# Substitutions in an antibody Fv designed against ClpS

The site addressed on ClpS, the ATP-dependent Clp protease adapter protein from Actinomycetota, posed a problem of mixed chemistry. Its helices presented aliphatic and aromatic side chains among lysines, while one of its loops placed two aspartates directly beside a proline and a valine. A binder had to cover nonpolar surface while accommodating the neighbouring charges.

Target sequence: MLERKTDEAIDKPWVTVVWDDPVNLMSYVTFVLRKLFGYSTDKAKELMMQVHTEGKAVVSTGDRDKVEGDVRKLHAAGLWATMQRDS

Starting Fv sequence: VH: EVQLVESGGGLVQPGGSLRLSCAASGYTITDRPLHWVRQAPGKGLEWVGMIVPLVDFTRFNPNFKDRFTISADTSKNTAYLQMNSLRAEDTAVYYCATQDVPTQSLDYWGQGTLVTVSS VL: DIQMTQSPSSLSASVGDRVTITCKSSQSLLNKKNGLIALAWYQQKPGKAPKLLIYWASSLQSGVPSRFSGSGSGTDFTLTISSLQPEDFATYYCQQSWSMRYTFGQGTKVEIK

Binder residues are marked HC (heavy chain) or LC (light chain), and numbering is sequential along each chain. All structures were computed, and every effect on binding was judged from a prediction model's assessment of the interface, not measured. Each candidate was built from and compared with the template, the best design at that point.

1. LC Leu39Phe, in CDR-L1, gave a large predicted gain and became the template. Neither side chain made steady contact with the target. Elsewhere, LC Asn31 and LC Asn34 gained hydrogen bonds to target Asp20, the latter to its backbone, and HC Pro33 met target Gly78. The larger ring may have acted indirectly, by repositioning the binding loops.

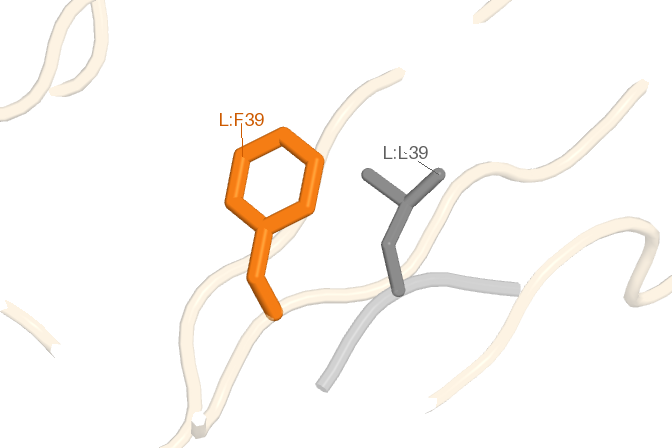
LC Leu39Phe is shown with the old side chain gray and the new one orange; target residues, blue in other close-ups, are too distant to appear. Each close-up shows one of several predicted models, with close polar atoms joined by dashes; some don't hold up in repeat predictions, and the text doesn't count them.

2. HC Pro102Tyr and HC Gln104Arg, both in CDR-H3, were together predicted to improve binding and were carried forward. HC Arg104 kept the contact with target Val23 but not glutamine's hydrogen bond to the target Gly78 backbone, while HC position 102 had no steady partner before or after. The pose shifted: LC Asn31 switched its hydrogen bond from target Asp20 to Asp21, LC Lys33 reached target Pro22, and LC Asn34 reached target Trp80. Neither substitution could be credited alone.

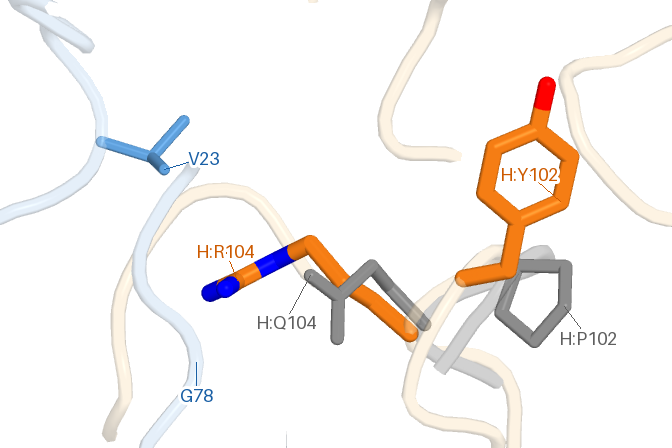
HC Pro102Tyr and HC Gln104Arg are shown with target Val23 and Gly78, the old binder superimposed on the new pose.

3. HC Phe57Ile with LC Lys33Asn was predicted to be severely damaging, and the pair was discarded. In the template, HC Phe57 in CDR-H2 lay against target Tyr28 and Phe31, while LC Lys33 in CDR-L1 formed a salt bridge with target Asp20 and touched Pro22 and Trp80. The candidate could not be placed reliably on the target. Removing the ring, the charge or both may have been responsible.

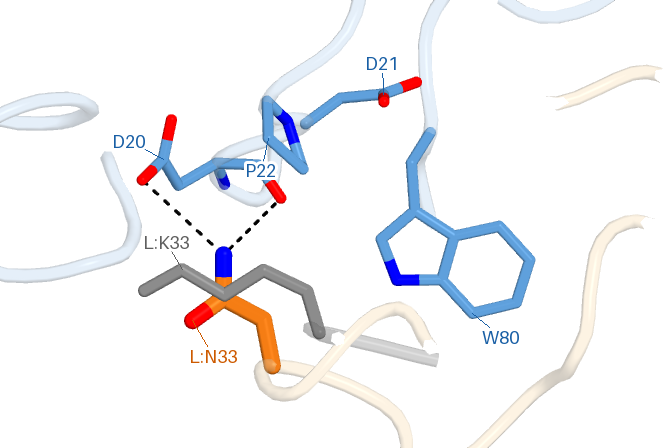
LC Lys33Asn is shown with target Asp20, Asp21, Pro22 and Trp80.

4. LC Asn31Glu was expected to reduce affinity sharply and was not kept. The CDR-L1 asparagine had hydrogen-bonded to target Asp21 and rested against Pro22. Glutamate only grazed that proline, and LC Lys33 lost contact with it. A longer, negative side chain with no hydrogen-bond donor probably suited this acidic loop poorly.

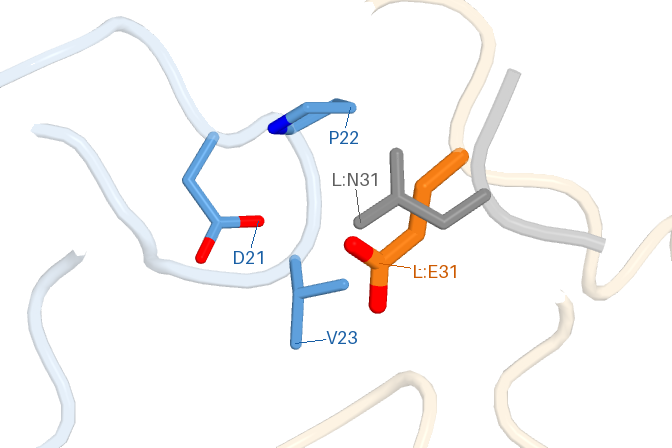
LC Asn31Glu is shown with target Asp21, Pro22 and Val23.

5. LC Asn31Asp also produced a large predicted loss, leaving the template unchanged. Aspartate preserved asparagine's size and its contact with target Pro22, but put a negative charge beside target Asp21 in place of the hydrogen bond. A new salt bridge from HC Arg104 to that aspartate did not compensate. Together, the two acidic variants implicated charge and the missing donor more than length.

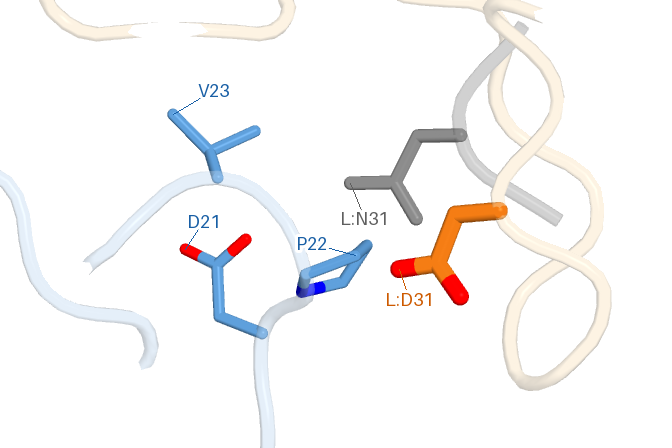
LC Asn31Asp is shown with target Asp21, Pro22 and Val23.

6. HC Val52Tyr, in CDR-H2, was predicted to impair binding greatly and was rejected. Valine had sat against the small, helical target residue Ala77. With tyrosine, no dependable binding arrangement emerged, possibly because the space beside the alanine could not hold a ring.

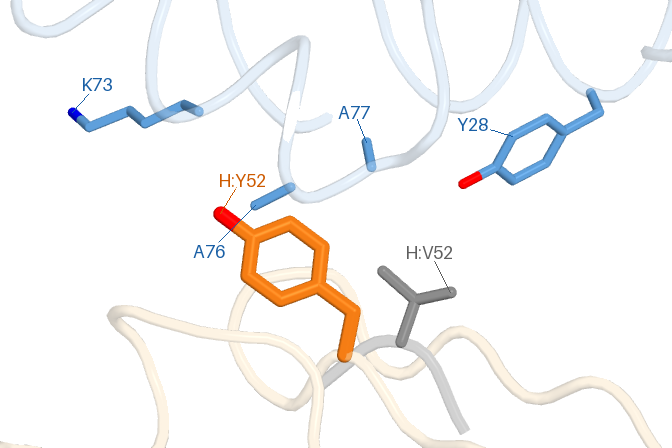
HC Val52Tyr is shown with target Tyr28, Lys73, Ala76 and Ala77.

7. HC Arg104Leu with LC Lys33Arg was predicted to be tolerated, without a clear gain, so the template stood. In a shifted pose, the leucine retained target Val23 and added Asp21 and Trp80. LC Arg33 gave up the salt bridge to target Asp20 and moved to His52 and Thr53, hydrogen-bonding to the histidine's backbone. Other contacts were also exchanged, and gains and losses may have cancelled.

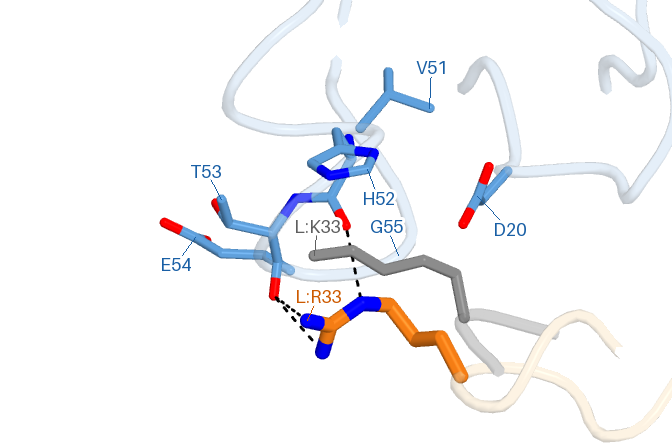
LC Lys33Arg is shown with target residues including Asp20, His52 and Thr53, the old binder superimposed on the new pose.

8. HC Leu54Asn brought a large predicted loss and was dropped. The CDR-H2 leucine had spanned target Leu36 and Lys73. Asparagine instead touched target Ala76 and hydrogen-bonded to the Lys73 backbone. Because an amide is costly to remove from water, that bond was probably a poor exchange for nonpolar packing.

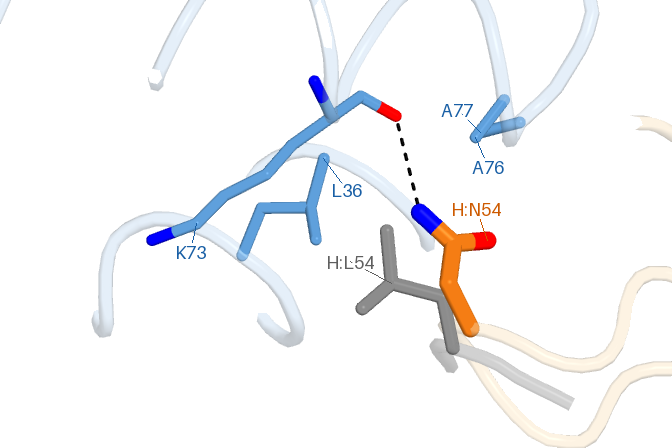
HC Leu54Asn is shown with target Leu36, Lys73, Ala76 and Ala77.

9. LC Lys33Glu was predicted to be strongly damaging and was not adopted. Glutamate still touched target Asp20 and Trp80, but lost Pro22 and turned the salt bridge into a close pairing of like charges. Repulsion was the likely cause, and HC Arg104 again gained a salt bridge to target Asp21 without offsetting the loss.

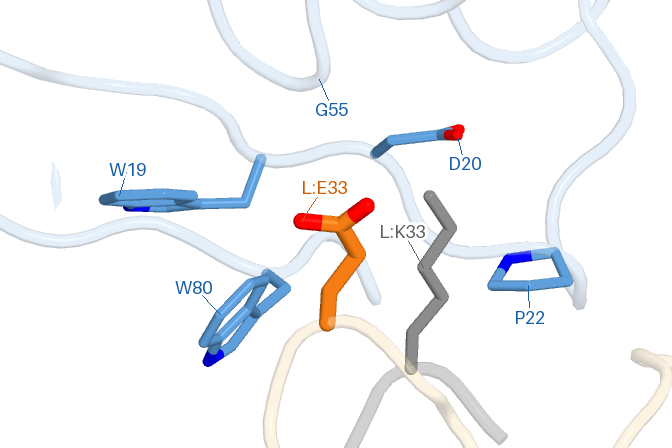
LC Lys33Glu is shown with target residues including Asp20, Pro22 and Trp80.

10. HC Phe57Leu was expected to reduce affinity greatly, and the template was retained. The phenylalanine's contacts with target Tyr28 and Phe31 gave way to a complex that could not be modelled with confidence. Since leucine is also hydrophobic, this single substitution suggested that the two target rings needed a broad, flat partner.

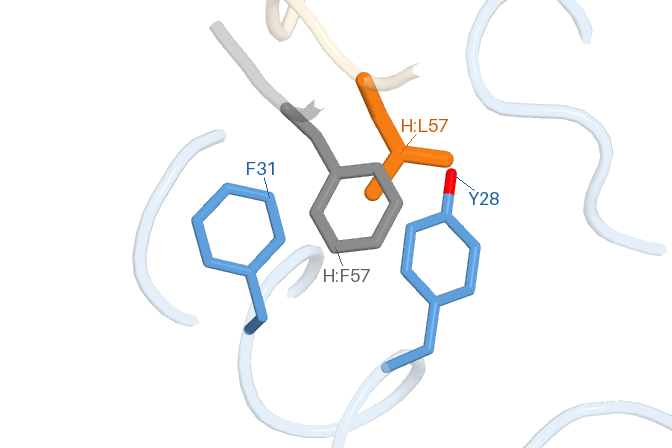
HC Phe57Leu is shown with target Tyr28 and Phe31.

11. HC Leu54Phe was predicted to impair binding severely and was set aside. Leucine had fitted against target Leu36 and Lys73, whereas the phenylalanine variant found no reliable placement. Taken with the asparagine result, this suggested that size and shape mattered here as well as nonpolar character.

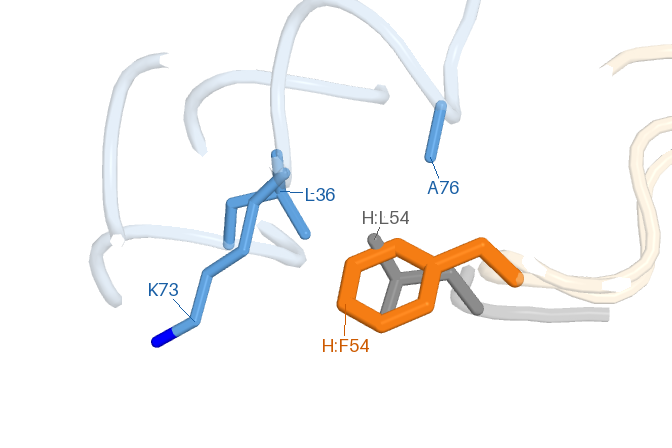
HC Leu54Phe is shown with target Leu36, Lys73 and Ala76.

12. HC Gln99Phe, in CDR-H3, was predicted to be advantageous and entered the template. Glutamine had lacked a steady partner, but phenylalanine lay against target Val23 and Gly78. As the pose shifted, HC Val101 gained contacts with target Gly78, Leu79 and Trp80. The added nonpolar packing apparently outweighed losses in CDR-L1, including the hydrogen bond from LC Asn31 to target Asp21.

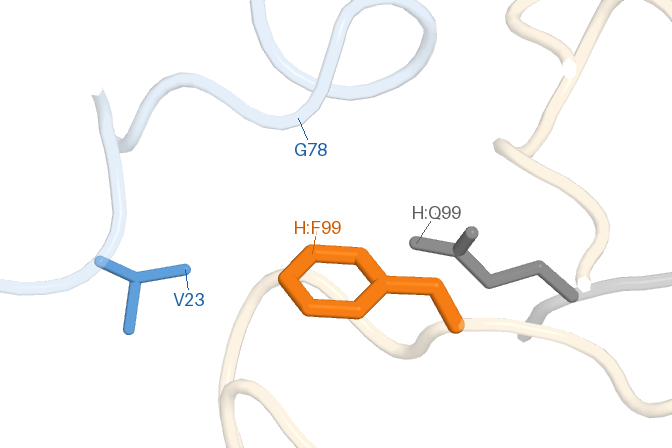
HC Gln99Phe is shown with target Val23 and Gly78.

13. HC Arg32Ala, in CDR-H1, left predicted binding essentially unchanged and was not carried forward. Both side chains only brushed target Ala76, although neighbouring HC Pro33 gained contact with target Gly78. The arginine therefore seemed to contribute little.

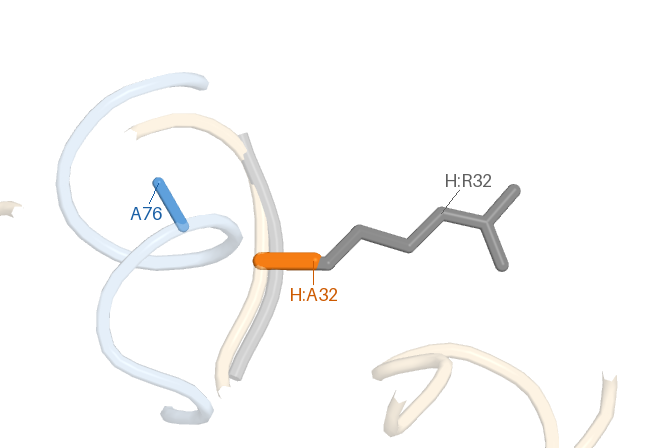
HC Arg32Ala is shown with target Ala76.

14. LC Ser99Arg, in CDR-L3, was predicted to be neutral, so serine stayed. Both residues touched target Leu25 and formed main-chain hydrogen bonds with the backbone of target Pro22 and Val23. Arginine added packing against that proline and hydrogen bonds to the backbone of target Asp21 and Asn24. The contacts did not explain the absence of a gain.

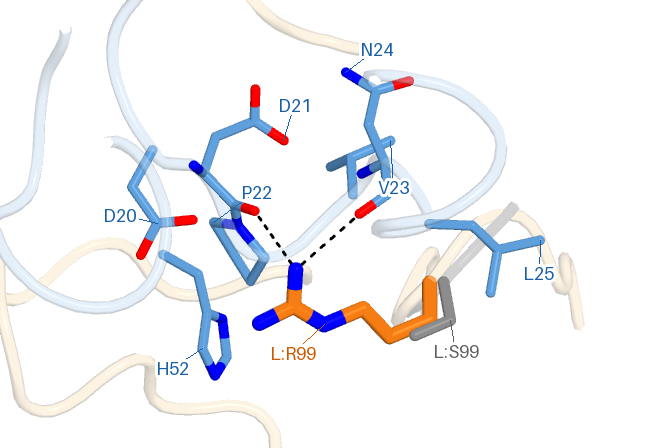
LC Ser99Arg is shown with target Asp20 through Leu25 and His52.

15. HC Arg32Met with LC Met100Asp gave a large predicted loss, and neither was kept. HC position 32 still only skimmed target Ala76. LC Met100, in CDR-L3, had contacted target Asn24, Leu25 and Tyr28 and shared a backbone hydrogen bond with Val23, whereas aspartate made only marginal contact with Val23 and Leu25. HC Phe99 also lost target Val23. The LC substitution was the likelier cause, though it was not tested alone.

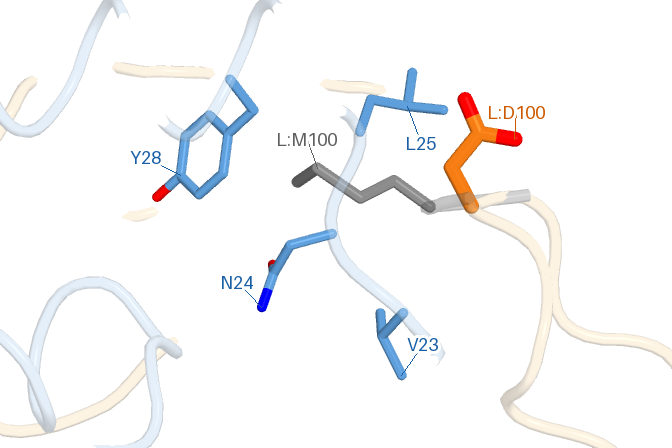
LC Met100Asp is shown with target Val23, Asn24, Leu25 and Tyr28.

The best design overall was candidate 12, which carried LC Leu39Phe, HC Gln99Phe, HC Pro102Tyr and HC Gln104Arg. Its interface was modelled with confidence and represented a large predicted gain over the start.

Final Fv sequence: VH: EVQLVESGGGLVQPGGSLRLSCAASGYTITDRPLHWVRQAPGKGLEWVGMIVPLVDFTRFNPNFKDRFTISADTSKNTAYLQMNSLRAEDTAVYYCATFDVYTRSLDYWGQGTLVTVSS VL: DIQMTQSPSSLSASVGDRVTITCKSSQSLLNKKNGLIAFAWYQQKPGKAPKLLIYWASSLQSGVPSRFSGSGSGTDFTLTISSLQPEDFATYYCQQSWSMRYTFGQGTKVEIK

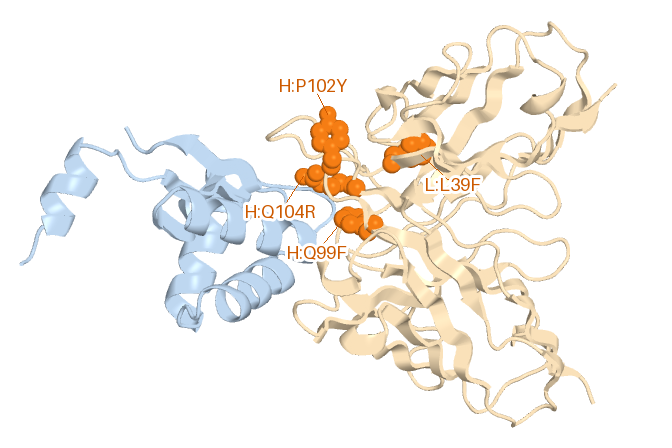
The final complex is shown with the target pale blue, the binder pale orange and the side chains that differ from the start as orange spheres.

Against the target's helices, the predictions favored closely fitted nonpolar side chains in CDR-H2: a small one at HC Val52, a medium aliphatic one at HC Leu54 and an aromatic one at HC Phe57. Against the loops bearing target Val23 and Gly78 to Trp80, they favored a ring at HC Phe99, supported by HC Val101. The jointly introduced HC Tyr102 and HC Arg104 both touched target Trp80 in the final model, where the arginine also formed a salt bridge with target Asp21.

In the light chain, the predictions favored phenylalanine at LC 39 despite its lack of direct contact, a neutral hydrogen-bond donor at LC 31, and probably a positive residue at LC 33, although that lysine finally lay against target His52 without its salt bridge. They also supported keeping LC Met100 and the CDR-L3 backbone pairing with target Pro22 and Val23. They disfavored acidic side chains near target Asp20 and Asp21, bulky rings at HC 52 or 54, a polar amide at HC 54, and removal of the ring at HC 57.